Fitting an antibody to a charged and oily surface on a DUF5615 protein

How does an antibody hold a surface where charge and grease lie side by side? Our target, a bacterial DUF5615 domain-containing protein, poses that problem. One stretch of the site crowds arginines and a lysine together with acidic residues, so a side chain that complements one neighbor may repel the next. Beside it lies a patch of leucine and valine, where shape matters and a buried charge is usually costly.

The target sequence is: MKVLLDESLPRRLKDALEGHDVSTVRDEDWDGKKNGELLELASGRFDVFVTPDQGFEHQQNLRRIDMGVIVLIAKTNRLVDYLPLVSRLLDALASRAAWPDHPRLRLTGRCT

The starting antibody Fv is: VH: QVQLKESGPGLVQPSQTLSLTCTVSGFSLTHYWINWVRQATGRGLEWMGGVFNGDLTGYNSALKSRLTITRDTSKSQVFLKMHSLQSEDTATYYCAREDLVDEGSKFGLDAWGQGTTVTVSS VL: DIQMTQSPASLSASLGETVTIECRASEDINNYLAWYQQKPGKSPQLLIYNADNLETGVPSRFSGSGSGTQYSLKINSLQSEDVASYFCQHVNLLSSTFGGGTKLELK

Predicted starting complex, target first:
């Protein structure tokens, strides 16, 4: 699956997503793009966009794009707080068609 | 003071399952990637796999079909289970850690256990 | 999986000499490389992380260099306590590979 990671996510997070073709917004030279512009650029090129930006949960044009969105919420923006979500993220990527709300999904980290 | 200590059986029979425990002290498992590395006598180091918080795991592809690494953070322990042992699995087994606090900016295993020797009798 | 080729497999040198150990990756590993020293009967110890950074307490006569697929460990002014095996490692979260090792001996 082709996965696009938001520029605000730790870059090493892509190293934990084995079995997928992962790029960051920065790898694509799309850093600084607004949400609507980013979605249009990524649509048709990526299968899933992963972002901590909860603004994407309210994006009305998601129904019109051929791309899923995962909102990934960790305790902080540090790698060590995102890594516990990776197994859930990988499960979601493997079962995209079963997502509870097409075309978006929310994953929230917690302290254990 | 940071410590890792491996424990388990010293002698096992072929086809049996190996179970090893790595007990850590002086640090919390929550921010560290814990690895298993083995070394046959007079041979090189072989990375076996590792585990992090949230059940994130990685395995050496040659061992993946028979290897499971798990952890229990409340006991400060990491476990290795490997089935279908053969004589080639005779080695010293180490656990070692990688610090991921600063986004894993330090790529390396900065603390090692003393190792435990496992002999698979023929 | 990434392959790590380490050379030479063994090396003899005199006290005070400068030695170089090489490590080559099958693809670009972006300086995700560590070097370890293992003295006889002991666990490995981290020497160099991120290809060229000395771990705390490591003598400054050790240095790492390289980029892309080619990496080196250099020992200036060899000391008797430097008799050991040396290993490179490609360090990645979900996959890792050690080089075959270099056994360093005194002449």
């Amino acid at each position: 699956m082709k996965v696009l990671l938001d520029e605000s996510l730790p870059r090493r997070l892509k190293d934990a997503l084995e079995g997928h073709d992962v790029s960051t917004v920065r790898d694509e030279d799309w850093d600084g793009k607004k949400n609507g512009e980013l979605l249009e650029l990524a649509s048709g090129r990526f299968d899933v966009f992963v972002t901590p930006d909860q603004g994407f949960e309210h994006q009305q044009n998601l129904r019109r794009i051929d791309m899923g969105v995962i909102v990934l919420i960790a305790k902080t923006n540090r790698l060590v707080d995102y890594l516990p979500l990776v197994s859930r993220l990988l499960d979601a990527l493997a079962s995209r068609a079963a997502w509870p709300d097409h075309p978006r999904l929310r994953l929230t980290g917690r302290c254990t | 003071q940071v410590q890792l200590k491996e424990s388990g059986p010293g002698l096992v029979q072929p086809s049996q399952t190996l179970s090893l425990t790595c007990t850590v002290s002086g640090f919390s498992l929550t921010h560290y990637w814990i690895n298993w590395v083995r070394q046959a006598t007079g041979r090189g180091l072989e990375w076996m796999g590792g585990v992090f918080n949230g059940d994130l795991t990685g395995y050496n592809s040659a061992l993946k079909s028979r290897l499971t690494i798990t952890r229990d953070t409340s006991k400060s322990q990491v476990f290795l289970k490997m089935h279908s042992l053969q004589s080639e699995d005779t080695a010293t087994y180490y656990c070692a850690r990688e610090d991921l606090v600063d986004e894993g900016s330090k790529f390396g295993l900065d603390a090692w256990g003393q190792g435990t020797t496992v002999t698979v009798s023929s | 999986d990434i392959q790590m080729t380490q050379s030479p497999a063994s090396l003899s040198a005199s006290l005070g000499e400068t030695v170089t150990i090489e490590c080559r990756a099958s693809e670009d590993i972006n300086n995700y490389l560590a070097w370890y020293q293992q003295k006889p009967g002991k666990s490995p110890q981290l020497l160099i992380y991120n290809a060229d950074n000395l771990e705390t307490g490591v003598p400054s006569r050790f240095s790492g260099s390289g980029s892309g697929t080619q990496y080196s460990l250099k020992i200036n002014s060899l000391q008797s306590e430097d008799v050991a095996s040396y290993f490179c490692q490609h360090v990645n979260l979900l996959s890792s590979t050690f080089g075959g090792g270099t056994k360093l001996e005194l002449k």

Every structure and outcome here is a computational estimate, and none has been measured. Numbering runs sequentially along each chain rather than following an antibody scheme. Antibody residues are marked VH or VL, and the others belong to the target.

In the starting model, VH H31, F52 and L56 cover the patch around the target's V80 and L83, joined by VL L93. VH E98, G104 and F107 gather around the target's R12. Each variant is built on the best design so far and compared with it.

We begin with L to F at position 100 in the VH CDR-H3 loop and L to E at position 93 in VL CDR-L3. The VH leucine brushes R12, V80 and L83, while the VL leucine rests on L83. This variant ranks worse, and we keep the starting design. It has no reliable placement on the target, so we cannot read new contacts. A charge beside L83 may be costly, or the ring may be too bulky.

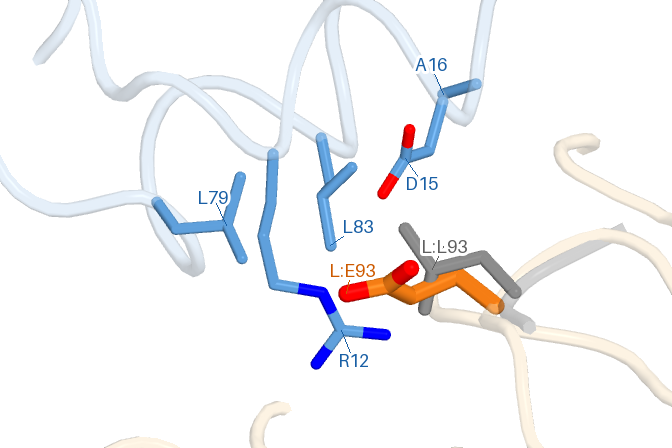
VL L to E at position 93, laid onto the earlier design's pose near R12, D15, A16, L79 and L83, with the old side chain gray, the new one orange and target residues blue. The close-ups each come from a single predicted structure, whose polar contacts are dashed; the text follows the consensus of the predictions, so the two can differ.

Next come F to I at position 52 and G to Y at position 54 in VH CDR-H2, with L to I at position 94 in VL. VH F52 lies against V80, L83 and P84, the backbone of VH G54 hydrogen-bonds to S87, and VL L94 touches A16 and E18. The prediction is weaker binding, with an uncertain pose. Losing a broad aromatic face or a flexible glycine could each explain it, but these replacements cannot be judged separately.

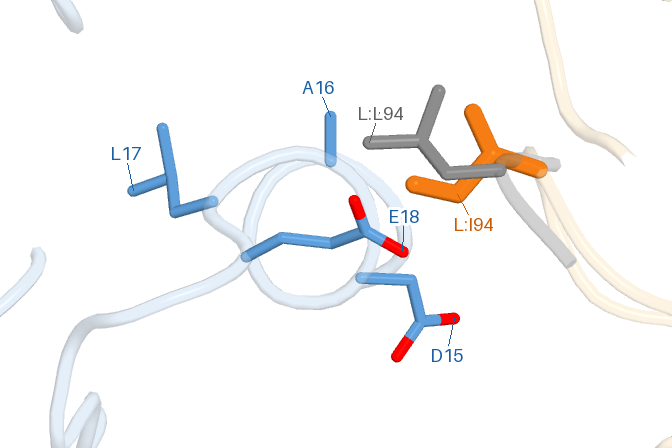
VL L to I at position 94, with the target's D15, A16, L17 and E18.

Now take L to F at VH position 100 again, this time with G to E at VH position 104. The leucine grazes R12 and the oily patch, and the glycine backbone hydrogen-bonds to R12. The pair ranks worse and finds no convincing docking position. Phenylalanine at 100 now appears in two weaker variants, which suggests a poor fit, although it is never tested alone.

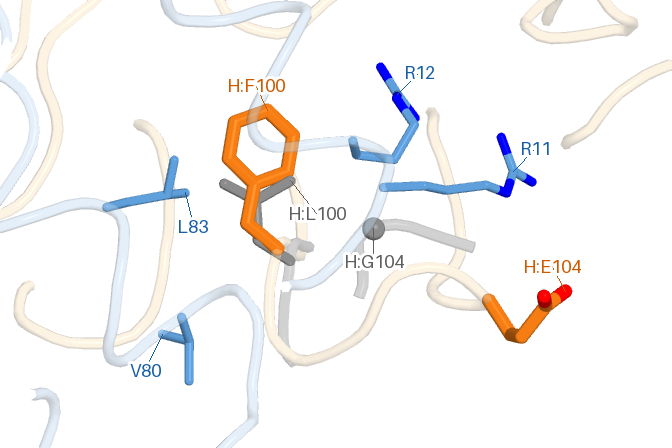
VH L to F at position 100 and G to E at position 104, with R11, R12, V80 and L83.

Consider V to N at position 101 and G to N at position 104 in VH, together with N to R at position 30 in VL CDR-L1. The valine only skims R78 and V80, the glycine has its backbone bond to R12, and the VL asparagine makes no lasting contact. This variant is predicted to bind more tightly, and all three replacements carry forward. VL R30 forms a salt bridge with D15, despite lying near the positive K14. VH N101 still skims the same residues, while VH N104 gives up steady contact. The new ion pair is a plausible source of the gain, though it is not isolated.

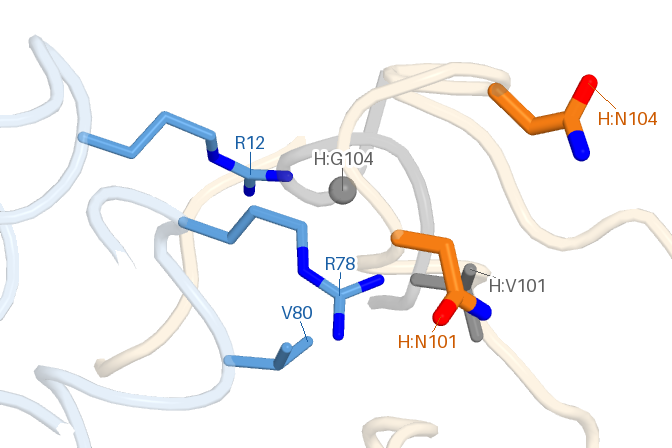
VH V to N at position 101 and G to N at position 104, with R12, R78 and V80.

On that design we try H to Y at position 31 and N to F at position 101 in VH, plus R to Q at position 30 in VL. The histidine, in CDR-H1, leans on V80, the asparagine lightly meets R78 and V80, and the arginine pairs with D15. The result ranks worse, with no dependable pose. Glutamine cannot form a salt bridge, and the larger rings may also crowd V80.

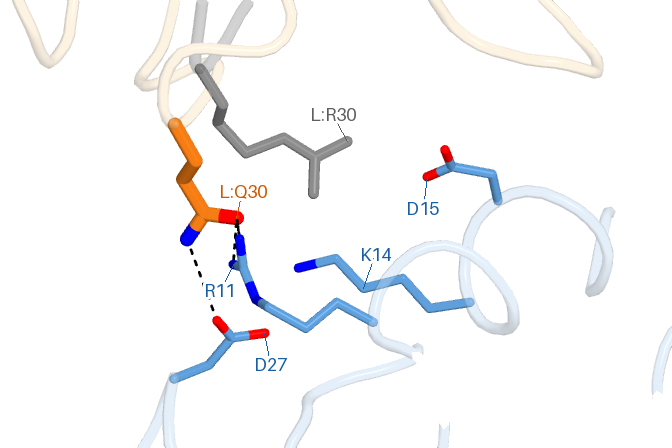
VL R to Q at position 30, with R11, K14, D15 and D27.

Staying with VL, we make Y to S at position 32 and N to S at position 92. The tyrosine brushes R11 and D15, and the asparagine brushes R12 and D15. Binding is predicted to be weaker. VL S32 reaches only R11, while VL S92 keeps the old light contacts. VL R30 switches its salt bridge from D15 to D27, and VH L100 settles against V80. Perhaps the small serines leave this edge less well filled, but the contacts give no clear explanation.

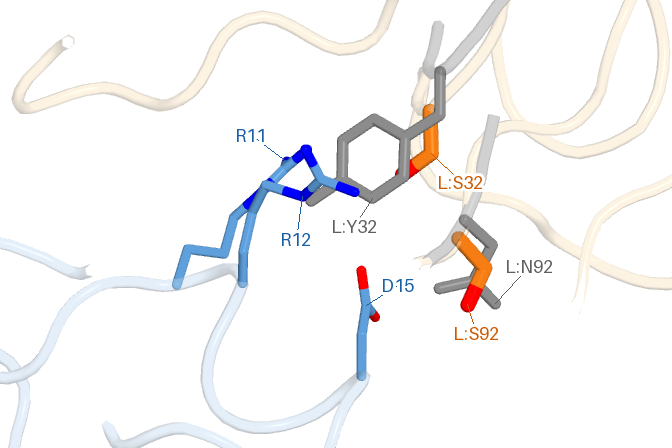
VL N to S at position 92 and Y to S at position 32, with R11, R12 and D15.

Back in VH, the replacements are H to V at position 31, G to L at position 54 and N to Y at position 101. The histidine contacts V80, the glycine now just grazes P84 and S87, and the asparagine skims R78 and V80. This combination ranks far worse, and its placement is unresolved. Light contact need not mean spare room, and the bulk added at 54 or 101 may have nowhere to go.

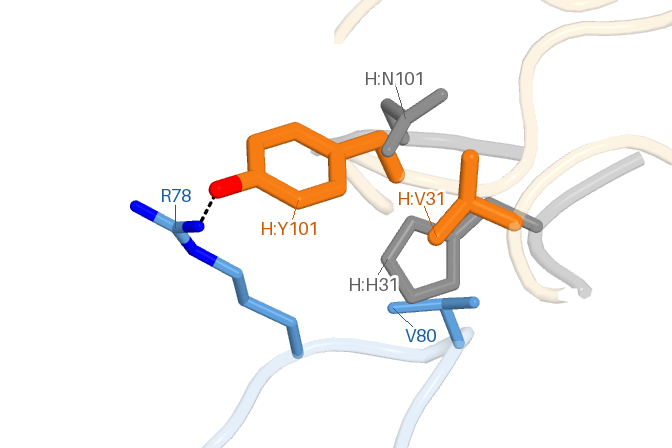
VH N to Y at position 101 and H to V at position 31, with R78 and V80.

What happens with E to W at VH position 98 and R to Q at VL position 30? The old residues form salt bridges with R12 and D15, respectively. The variant is predicted to bind more weakly. Neither new side chain holds a steady contact, and VL L93 loses the contact it had made with R12. VL Y32 now lies against R12 and hydrogen-bonds to it, and VH L100 meets V80, but these gains apparently cannot make up for the lost ion pairs.

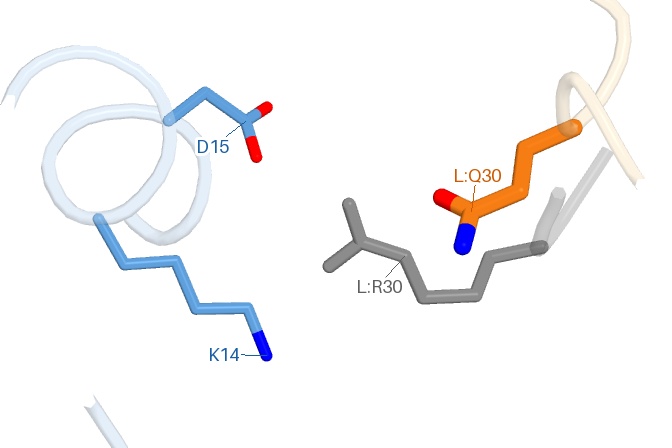
VL R to Q at position 30, with K14 and D15.

Another VH pair is L to R at position 56 and D to V at position 102. The leucine sits on L83, and the aspartate is in slight contact with R78. Here predicted binding is much weaker, and no trustworthy pose emerges. A likely problem is putting a charge against L83, though removing an acid near R78 could contribute.

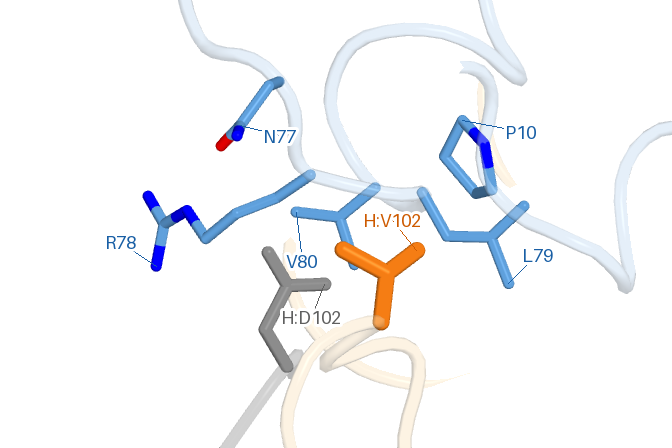
VH D to V at position 102, laid onto the earlier design's pose near P10, N77, R78, L79 and V80.

In CDR-H2 we try F to E at VH position 52 and G to T at VH position 54. The ring covers V80 and L83, and the glycine lies at the fringe of P84 and S87. This ranks far worse, without a settled binding position. Glutamate would trade a nonpolar surface for a charge that prefers water, and branched threonine may strain a loop shaped around glycine.

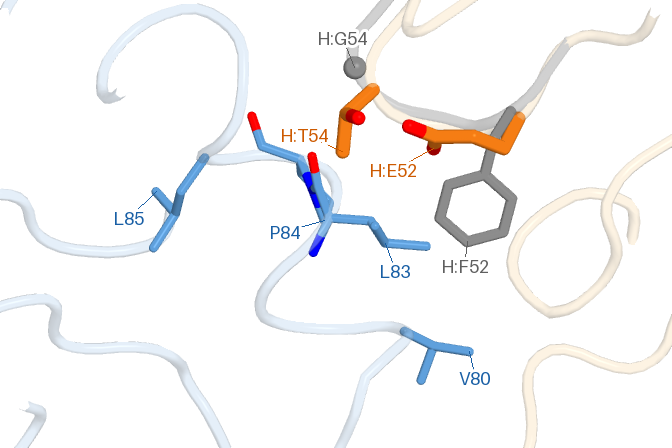
VH F to E at position 52 and G to T at position 54, laid onto the earlier design's pose near V80, L83, P84 and L85.

Now we make E to D at VH position 98 and Y to D at VL position 32. The glutamate pairs with R12, while the tyrosine only brushes R11 and D15. The variant ranks far better and becomes the best design so far. The shorter VH D98 keeps the R12 salt bridge, and VL D32 bridges to both R11 and K14, although it is near the negative D15. The backbones of VH K106 and VL R30 gain hydrogen bonds to R12 and R11, respectively. There are costs: VL R30 loses its D15 bridge and approaches the like charge of R11, and VL L93 leaves R12. Matching the basic cluster with an acid probably outweighs these, though the shorter VH side chain may share the credit.

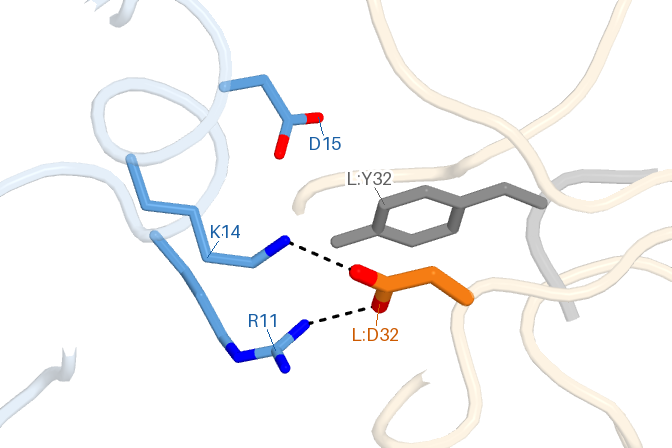
VL Y to D at position 32, with R11, K14 and D15.

From there we try S to Y at position 105 and F to H at position 107 in VH, with L to W at position 93 in VL. The serine grazes R11 and R12, the phenylalanine lies on R12, and the leucine now rests on D15. Much weaker binding is predicted, and the model cannot place the antibody with any certainty. The large new rings at VH 105 and VL 93 may crowd the charged face.

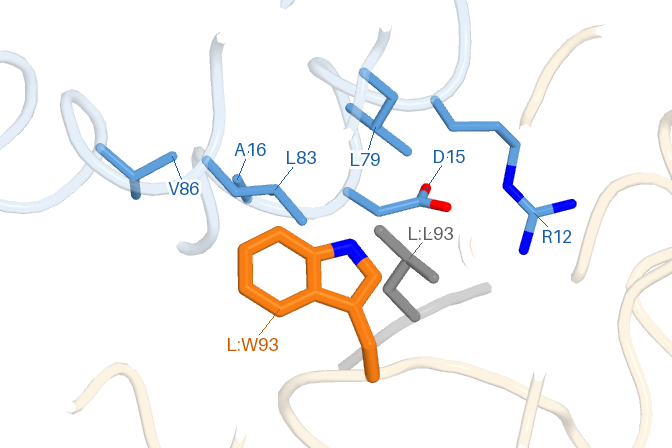
VL L to W at position 93, with R12, D15, A16, L79, L83 and V86.

The next variant combines L to M at position 56 and L to P at position 100 in VH with N to D at position 92 in VL. The leucines contact L83 and V80, respectively, and the asparagine touches and hydrogen-bonds to D15. It ranks far worse, with no reliable pose to inspect. Proline removes a backbone hydrogen-bond donor and restricts the loop, while the new aspartate would face another acid. Either could be responsible.

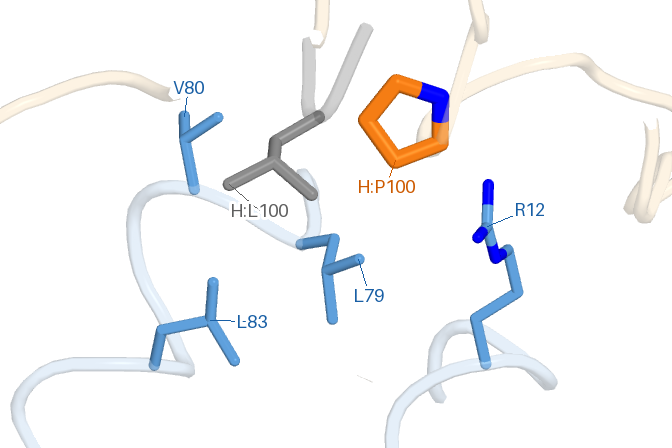
VH L to P at position 100, with R12, L79, V80 and L83.

In VH CDR-H3 we then make K to R at position 106 and F to D at position 107. The lysine backbone hydrogen-bonds to R12, and the ring rests against that same arginine. Predicted binding is tighter, so both replacements stay. VH R106 keeps the backbone bond and VH D107 still contacts R12, while VL R30 is no longer close to the charge of R11. Extra negative charge near R12 may help, but D107 shows no salt bridge, so the contacts explain this gain only in part.

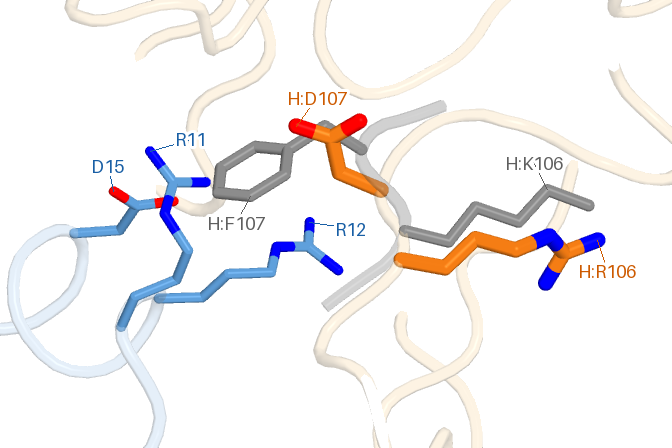
VH F to D at position 107 and K to R at position 106, with R11, R12 and D15.

Take next F to W at position 52 and D to T at position 102, both in VH. The phenylalanine covers V80 and L83, and the aspartate skims R78. The variant ranks about the same, and the best design so far stands. Tryptophan extends the contact to P84, and threonine still skims R78. VH E103 now touches R78 and VH S105 hydrogen-bonds to the R11 backbone, but VL R30 again nears the charge of R11. A larger aromatic seems to be tolerated here, with no net gain for the pair.

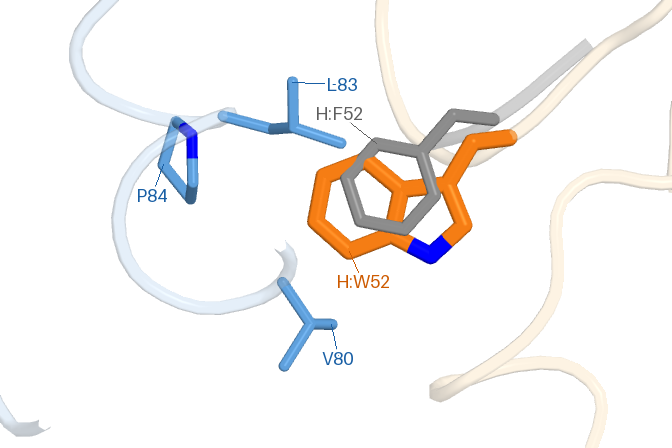
VH F to W at position 52, with V80, L83 and P84.

We repeat F to W at VH position 52 and D to T at VH position 102, adding N to D at VH position 104, where the asparagine has no lasting target contact. Predicted binding is essentially unchanged, and nothing carries forward. Tryptophan again reaches P84, and threonine brushes L79 as well as R78. VH E103 touches R78, VL R30 nears R11, and VH S105 loses its contact with R12. VH D104 finds no steady partner, which probably explains why the added acid makes little difference.

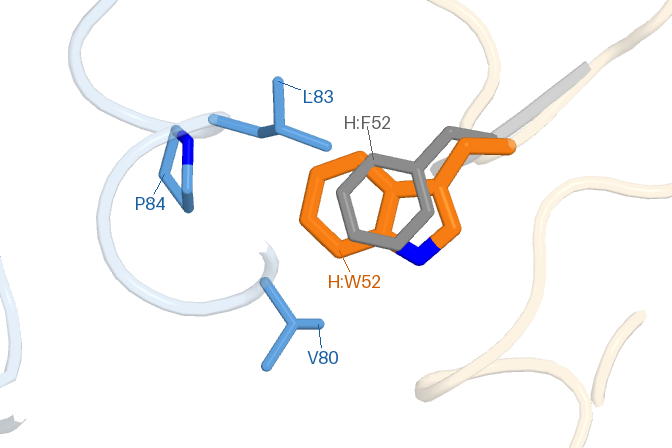
VH F to W at position 52 in the variant that also carries VH D104, with V80, L83 and P84.

The best design overall is therefore the one that introduced VH R106 and D107. It also carries VH D98, N101 and N104, and VL R30 and D32. It ranks far better than the start, and its interface is modelled with confidence.

Its sequence is: VH: QVQLKESGPGLVQPSQTLSLTCTVSGFSLTHYWINWVRQATGRGLEWMGGVFNGDLTGYNSALKSRLTITRDTSKSQVFLKMHSLQSEDTATYYCARDDLNDENSRDGLDAWGQGTTVTVSS VL: DIQMTQSPASLSASLGETVTIECRASEDIRNDLAWYQQKPGKSPQLLIYNADNLETGVPSRFSGSGSGTQYSLKINSLQSEDVASYFCQHVNLLSSTFGGGTKLELK

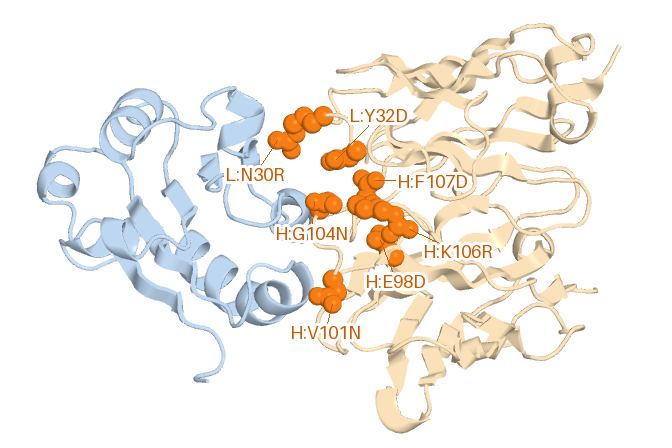
The whole final complex, with the target pale blue, the antibody pale orange and the side chains that differ from the start as orange spheres.

So what does this target want? On the charged face, the predictions favor short acids: VH D98 paired with R12, and VL D32 paired with R11 and K14. VH positions 105 to 107 close around R12, with aspartate accepted at 107. At VL 30 they favor arginine, which in the final model bridges to D27 and hydrogen-bonds to the V22 backbone. Uncharged VL N92, L93 and L94 cover D15, with L94 extending to A16 and E18.

On the oily patch, they favor an aromatic at VH 52 and leucines at VH 56 and 100. VH L100 lies against L79, V80 and L83 and makes a backbone hydrogen bond with V80, while the modest, polar VH N101 hydrogen-bonds to R78.

The predictions argue against charges facing V80 and L83, acids at VL 92 or 93, and loss of the acid at VH 98. They also disfavor replacing VH G54, putting proline at VH 100, and adding large rings at VH 100, 101 or 105 or at VL 93. Because the replacements came in groups, these are leads about individual positions, and each still needs a test of its own.